A phenylalanine stood out from a helix at the centre of this binding site, with charged side chains around it and a short loop just beyond. It belonged to the target, an ATPase with chaperone activity from Burkholderiales, and the binder was an antibody Fv. All structures and binding effects described here were computed, and none was measured in an experiment.

Target sequence: MADSQIDVPPSFVALYLPPGRLKPTLPREALIARHEFCEDLANLLVETARETIFRLGIAEIDVLERCERGLHLGDPPPVSREEGRWVVRRLAELMGWEDPGPLPVGGRTDEAAAGDLPRTPG

Starting design: VH: QVQLVQSGAEVKKPGSSVKVSCKASGYTSTRSFTHWVRQAPGQGLEWMGIIDINSGSTYYNQRFKGRVTITADESTSTAYMELSSLRSEDTAVYYCARHEVDDPDKEYWGQGTLVTVSS VL: DIVMTQTPLSLSVTPGQPASISCRSSQSLVELDGEIRLHWYLQKPGQSPQLLIYKASNRQSGVPDRFSGSGSGTDFTLKISRVEAEDVGVYYCMQKKQVHPTFGQGTKLEIK

Computed backbone of the complex, before any changes:
């Protein structure tokens, strides 16, 4: 039986808990719904991940990266960047694969490099 | 240089089993996958299944309905393919083909093993 | 399973002349990221198959540049600009879009 005391994992709650805040940015029912959606996505991807590793003959981390990119191909994407990383970390757990880790902090590539002006810190 | 050497030709009766080996040498000890493909006389290529040599995980062509078993011995870099409940239609040359994870578009093929099933 | 259909099944070519082999798949071999899961193999007489072209158009190391692959979606072509005696054998297309790869029936190339 699914029980009525199922808590949202702390790792998922953290996605909606800004620094310095005590409450998530979503009501409890919405938070539960988003977690269930992301958990279902991770489980849906299990067979895809298994087939992809044999189909392409590549490393598990590369399979996880492909799955993550795939989550963001929709218009609109069904998950945020943070949710997508949570999904693939959960997928790795379900598969018994090495955890890909959290999103890199401040690691974004600046696409606006065509700005023509020097950017010297001084 | 990577080389795949398969076990020798076999003659089998219907209903028996055959186990073909495929030994690799010259690998850099990276993660690798081995496919098994067969070719009946005068006919095309038929894929049988794949094994991840390092984990032992497999994926099979369902056409064989559990008659094929692929295994590996990572310590000797050897893959095995066993086909049970042999029929005359199973007469074929059986090939192994292997690639490494670091270069998945580069394949090496064994020389083939003729299995003849006759009563 | 994805069905792979080759035409012609047999091809007889005068040395130095071009040859062209067609391969059609029962469904698209293009991934969502644009990568094409179609490969070409050559099996020379008495030998194991060998990879010739991967991902529709990329020549394997050591393959002469007279071999070229093209196509996308469901229609693919292998071309030999000038056939030589060493090119005789059976050519197969193969898909890896699904985890169960499938081959075409083969095209036998002979010298006239």
């Amino acid at each position: 039986m699914a029980d009525s005391q199922i808590d949202v994992p702390p790792s998922f709650v953290a996605l909606y808990l800004p620094p310095g805040r005590l409450k998530p940015t979503l009501p409890r029912e919405a938070l539960i719904a988003r977690h269930e959606f992301c958990e279902d996505l991770a489980n849906l991807l299990v067979e895809t991940a298994r087939e992809t590793i044999f189909r392409l003959g590549i490393a598990e981390i590369d399979v996880l990266e492909r799955c993550e990119r795939g989550l963001h191909l929709g218009d609109p994407p069904p998950v945020s960047r943070e949710e997508g990383r949570w999904v693939v970390r959960r997928l790795a757990e379900l598969m018994g694969w090495e955890d890909p880790g959290p999103l890199p902090v401040g690691g974004r590539t600046d696409e606006a490099a065509a700005g023509d002006l020097p950017r010297t810190p001084g | 240089q990577v080389q795949l050497v398969q076990s020798g030709a076999e003659v089998k009766k219907p209903g028996s089993s055959v186990k073909v080996s495929c030994k690799a040498s010259g690998y850099t000890s990276t993660r690798s996958f081995t496919h098994w493909v067969r070719q009946a006389p005068g006919q095309g290529l038929e894929w049988m299944g794949i094994i991840d040599i390092n984990s032992g995980s497999t994926y099979y062509n369902q056409r064989f309905k559990g008659r094929v078993t692929i295994t590996a011995d990572e310590s000797t870099s050897t893959a095995y393919m066993e086909l049970s409940s042999l029929r005359s239609e199973d007469t074929a040359v059986y090939y192994c083909a292997r690639h490494e994870v670091d270069d998945p578009d580069k394949e090496y093929w064994g020389q083939g093993t003729l299995v003849t099933v006759s009563s | 399973d994805i069905v792979m259909t080759q035409t012609p099944l047999s091809l007889s070519v005068t040395p130095g002349q071009p040859a062209s082999i067609s391969c059609r798949s029962s469904q698209s071999l293009v991934e969502l990221d644009g990568e094409i899961r179609l490969h070409w193999y050559l099996q020379k007489p008495g030998q194991s198959p060998q990879l010739l072209i991967y991902k529709a158009s990329n020549r394997q190391s050591g393959v002469p540049d007279r071999f070229s692959g093209s196509g996308s979606g469901t229609d693919f072509t292998l071309k030999i600009s000038r056939v030589e005696a060493e090119d005789v054998g059976v050519y197969y297309c193969m898909q890896k879009k699904q985890v169960h790869p499938t081959f075409g029936q083969g095209t036998k190339l002979e010298i006239k």

HC and LC mark the binder's heavy and light chains, each numbered sequentially. At the start, HC F33, I50 and Y59 gathered around that phenylalanine, target F54, while HC V101 lay against target loop residues I58 and A59. LC V99 touched target E51 and F54. Salt bridges joined HC R31 to target E60, LC E31 to target R55, and LC D33 to target R66.

The first mutant, LC E31->D, was predicted to render the binder more potent than the starting design. This CDR-L1 residue kept its salt bridge to target R55 with a side chain one methylene shorter, while LC V99 lost contact with target F54. Aspartate has less flexibility to give up on pairing, which may explain the gain. The replacement was carried forward.

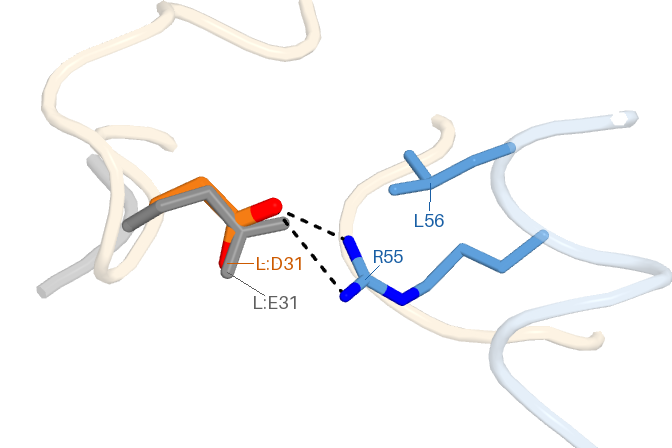
LC E31->D is shown with the old side chain in gray, the new one in orange, and target R55 and L56 in blue. Each close-up shows one of several predicted models, with close polar atoms joined by dashes; only those that persist from model to model count as bonds in the text.

There was reason to expect that LC V99->S made binding far weaker than in the best design so far. The CDR-L3 valine had rested against target E51, but the serine mutant could not be placed reliably on the target. A small polar group may have supplied too little packing surface. Valine stayed.

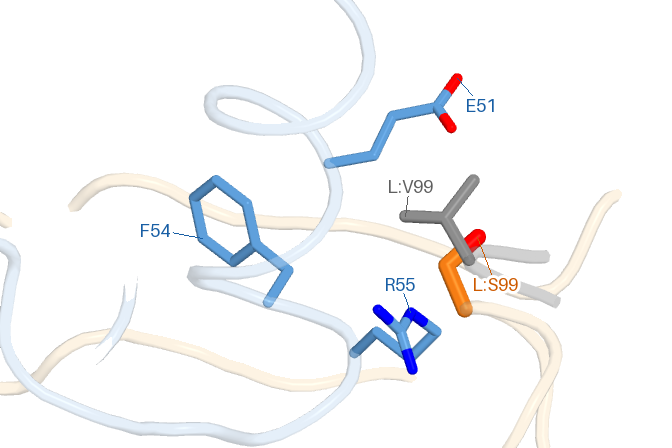
LC V99->S is shown with target E51, F54 and R55.

Once HC Y59->D and LC V99->H were made together, the binder was expected to grip more loosely than the best design so far. The CDR-H2 tyrosine had lain against target R50 and F54 and hydrogen-bonded to target E51, whereas aspartate reached only F54. The histidine still touched target E51. The binder shifted, losing the HC T58 backbone hydrogen bond to target R50 and picking up contacts with target F54, G57 and I58. The loss could not be apportioned between the replacements, and neither was kept.

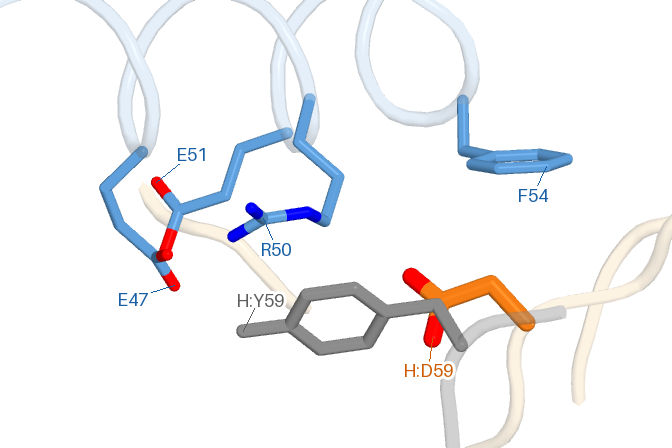
HC Y59->D is shown with target E47, R50, E51 and F54.

Taken on its own, HC P104->A appeared to favor binding in the model. The CDR-H3 proline had only grazed target L56 and G57, and alanine grazed just L56. Nearby, however, HC D102 gained a backbone-to-backbone hydrogen bond with target G57, while also nearing the like charge of target D62. Removing the proline ring perhaps let the loop settle differently. Alanine was carried forward.

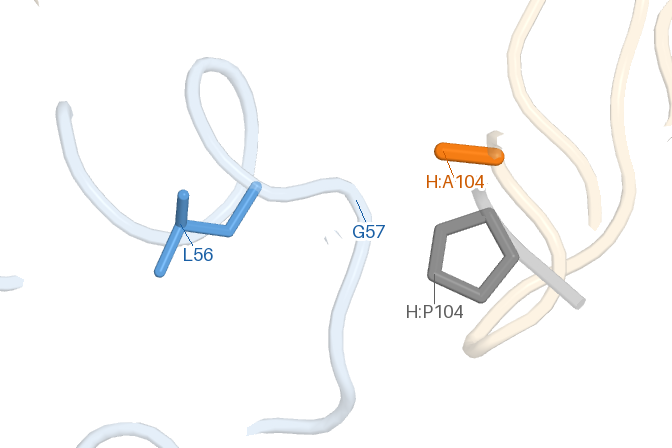
HC P104->A is shown with target L56 and G57.

The computed outcome of LC D33->W was a greatly destabilized complex. Tryptophan lay against target L56 and R66, but the CDR-L1 salt bridge to R66 was gone. HC Y59 also lost its hold on target E51, and HC D102 its bond to target G57. Added bulk was apparently a poor substitute for a complementary charge, and aspartate stayed.

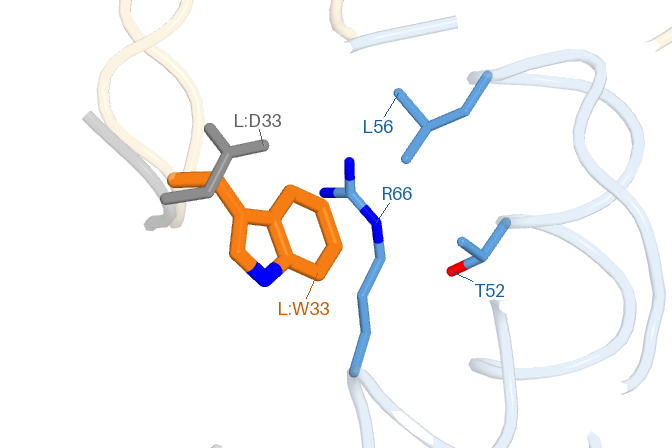
LC D33->W is shown with target T52, L56 and R66.

LC V99->Q was predicted to render the binder far less potent. Where valine had leaned on target E51, glutamine left the model with no dependable bound arrangement. Since both a smaller and a longer polar side chain had fared badly, the position seemed to prefer a compact hydrophobic one. Valine was retained.

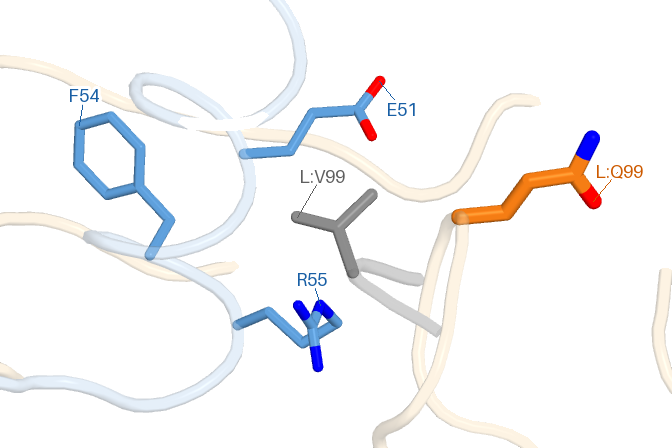
LC V99->Q is shown with target E51, F54 and R55.

There was reason to expect that HC I50->P made binding neither stronger nor weaker. Proline met target F54 from CDR-H2, as isoleucine had, and HC Y59 gained a hydrogen bond to target E47. Either modest nonpolar side chain seemed adequate beside the ring. The best design so far kept its isoleucine.

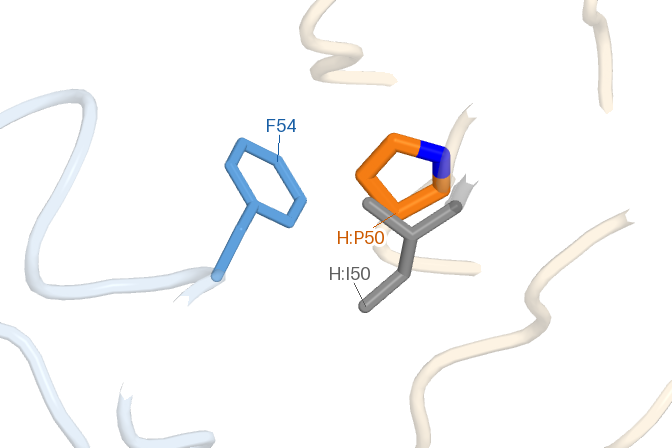
HC I50->P is shown with target F54.

Once HC V101->Y was made, the binder was expected to grip more loosely than the best design so far. The CDR-H3 valine had sat against target I58 and A59, and tyrosine extended that contact to target G57. The wider contact did not explain the loss, though a large ring may have fitted this loop less comfortably. Valine remained.

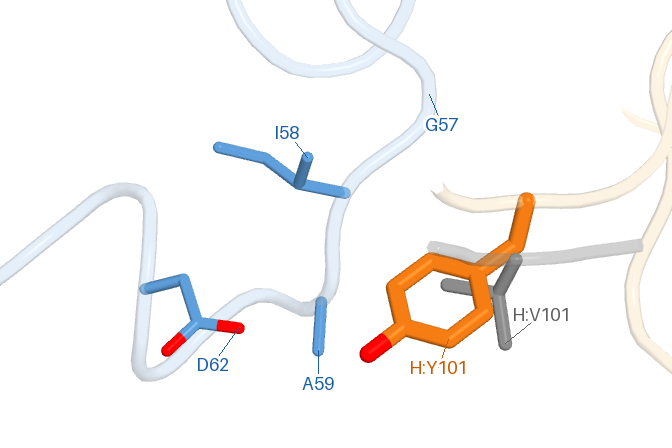
HC V101->Y is shown with target G57, I58, A59 and D62.

Taken on its own, HC D52->Y appeared to be binding-neutral in the model. The CDR-H2 aspartate had sat near another negative charge, target E60. Tyrosine hydrogen-bonded to that glutamate and lay against target I53, F54 and E60. These contacts looked favorable and did not explain the unchanged result. This mutant was not adopted.

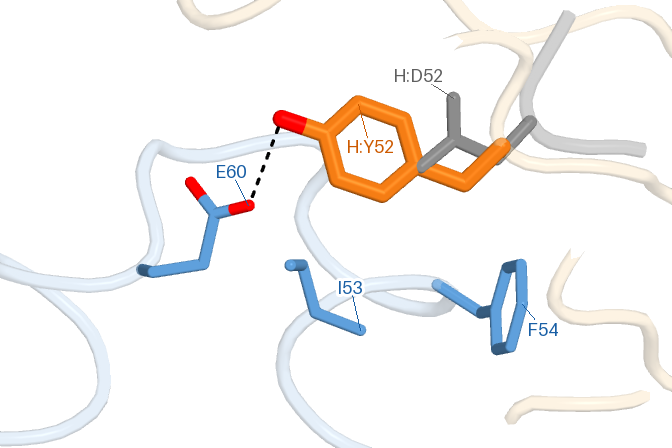
HC D52->Y is shown with target I53, F54 and E60.

The predicted outcome of HC I50->W was a much less stable complex. Isoleucine had nestled against target F54, but no trustworthy placement emerged for the tryptophan mutant. A space that accepted isoleucine or proline was probably too small for an indole ring. The replacement was dropped.

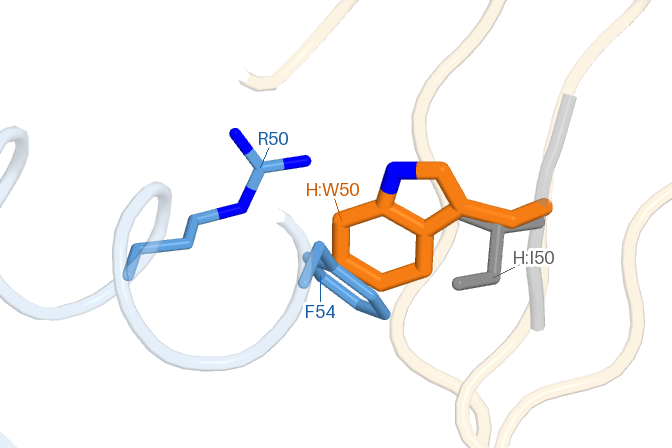
HC I50->W is shown laid onto the earlier design's pose, with target R50 and F54.

HC I50->P and HC D52->Y together were predicted to render the binder more potent than the best design so far. Proline kept the contact with target F54, while tyrosine again exchanged a like-charge approach to target E60 for a hydrogen bond and covered target I53 and F54. HC Y59 now both hydrogen-bonded to target E47 and rested against it. Each replacement had been about neutral alone, so the gain belonged to the pair, perhaps through a better joint fit around target F54. Both were carried forward.

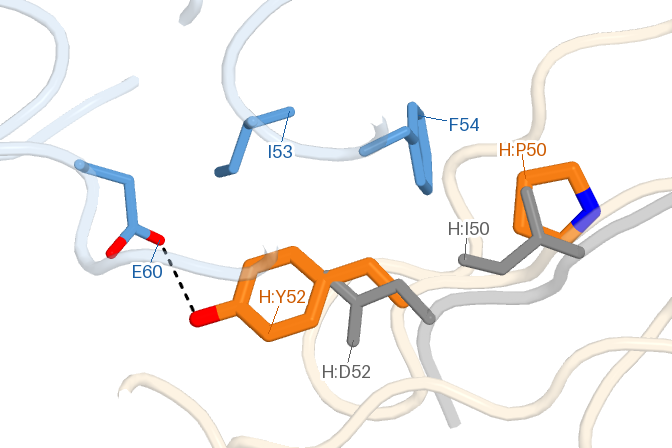
HC D52->Y and HC I50->P are shown with target I53, F54 and E60.

There was reason to expect that HC I51->F with HC T58->F made binding far weaker. In CDR-H2, the isoleucine had brushed target F54 and the threonine's backbone had hydrogen-bonded to target R50. Afterwards HC F51 had no lasting contact, and HC F58 met target F54. The binder shifted, bringing HC H35 to target F54 and HC Y52 to target E47 and R50, but pulling HC F33 off target I53 and G57 and HC P50 off target F54. The added bulk may have disturbed the central cluster, though neither replacement could be singled out. Both were dropped.

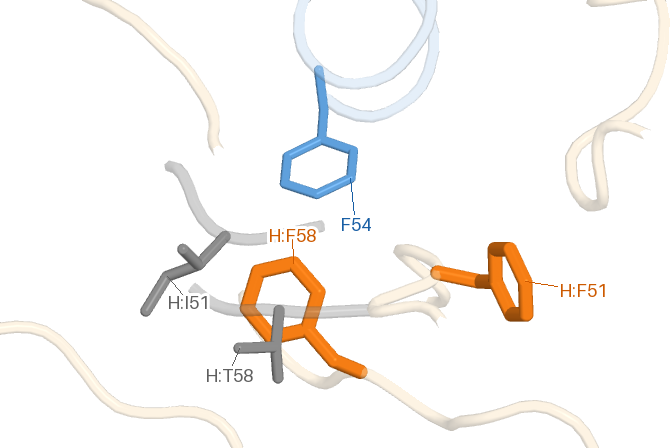
HC T58->F and HC I51->F are shown with target F54, the old binder laid onto the new pose.

Once HC Y59->D was made alone, the binder was expected to grip more loosely than the best design so far. Tyrosine had spanned target E47, R50, E51 and F54, hydrogen-bonding to both glutamates, while aspartate touched only F54. Elsewhere, HC N54 bonded to target E60 and HC H99 reached target G57, but HC D102 lost its bond to G57. A short acid probably suited this glutamate-bearing helix poorly, and tyrosine stayed.

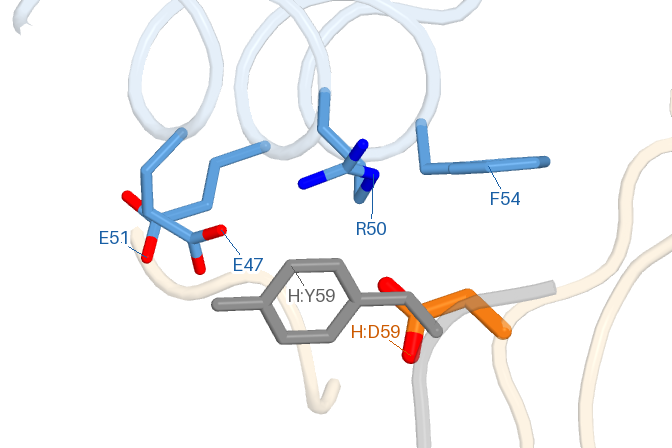
HC Y59->D is shown with target E47, R50, E51 and F54.

Taken on its own, HC E100->T appeared to favor binding in the model. Both side chains only skimmed target G57 from CDR-H3. HC H99, however, came to rest on that glycine, while HC D102 lost both its backbone bond there and its closeness to target D62. Less repulsion from the acidic target loop region may have outweighed the lost bond. Threonine was carried forward.

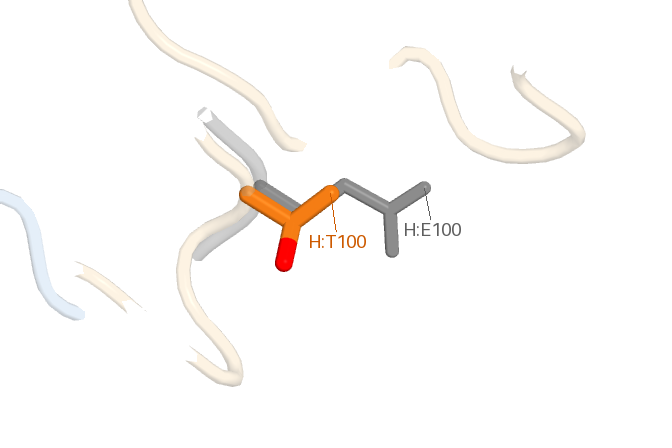
HC E100->T is shown with the old binder laid onto the new pose and no target residue near enough to draw.

The computed outcome of HC S57->I was a destabilized complex. The CDR-H2 serine had scarcely reached target F54, whereas isoleucine pressed against it. That added contact did not account for the loss, though the space around the ring may already have been full. Serine was kept.

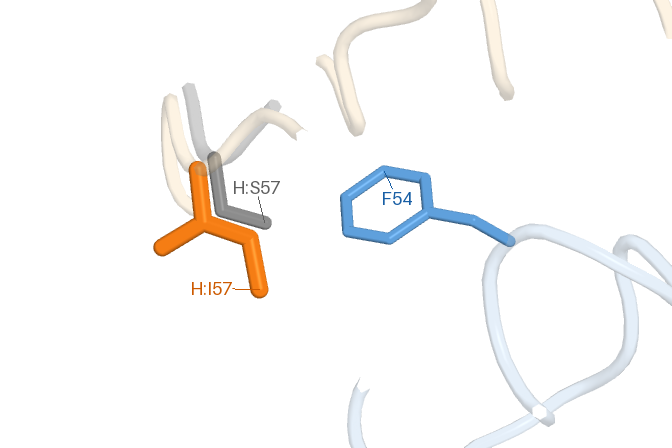
HC S57->I is shown with target F54.

The best design overall combined LC E31->D with HC I50->P, D52->Y, E100->T and P104->A. It was predicted to bind far better than the start, and its interface was modelled with confidence.

Final design: VH: QVQLVQSGAEVKKPGSSVKVSCKASGYTSTRSFTHWVRQAPGQGLEWMGPIYINSGSTYYNQRFKGRVTITADESTSTAYMELSSLRSEDTAVYYCARHTVDDADKEYWGQGTLVTVSS VL: DIVMTQTPLSLSVTPGQPASISCRSSQSLVDLDGEIRLHWYLQKPGQSPQLLIYKASNRQSGVPDRFSGSGSGTDFTLKISRVEAEDVGVYYCMQKKQVHPTFGQGTKLEIK

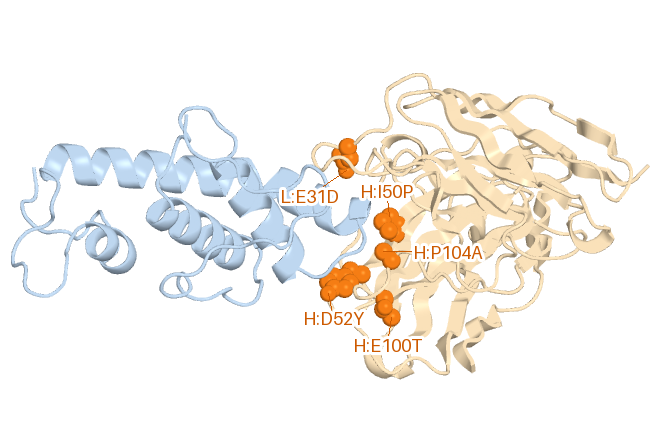
The whole final complex is shown with the target in pale blue, the binder in pale orange, and the side chains that differ from the start as orange spheres.

Overall, the predictions favored surrounding target F54 with aromatic side chains at HC 33, 52 and 59 and a compact nonpolar one at HC 50, with HC P50 and Y52 helping only as a pair. The tyrosines also supplied hydrogen bonds to target E47, E51 and E60. Aspartates at LC 31 and 33 suited target R55 and R66, and valines suited LC 99, against target E51, and HC 101, against target I58 and A59. Beside the target loop, the small HC T100 and A104 were preferred. The things to avoid were polar replacements at LC 99, an acid at HC 59, trading the LC 33 charge for bulk, and larger side chains at HC 50, 57 or 101, or at HC 51 and 58 together.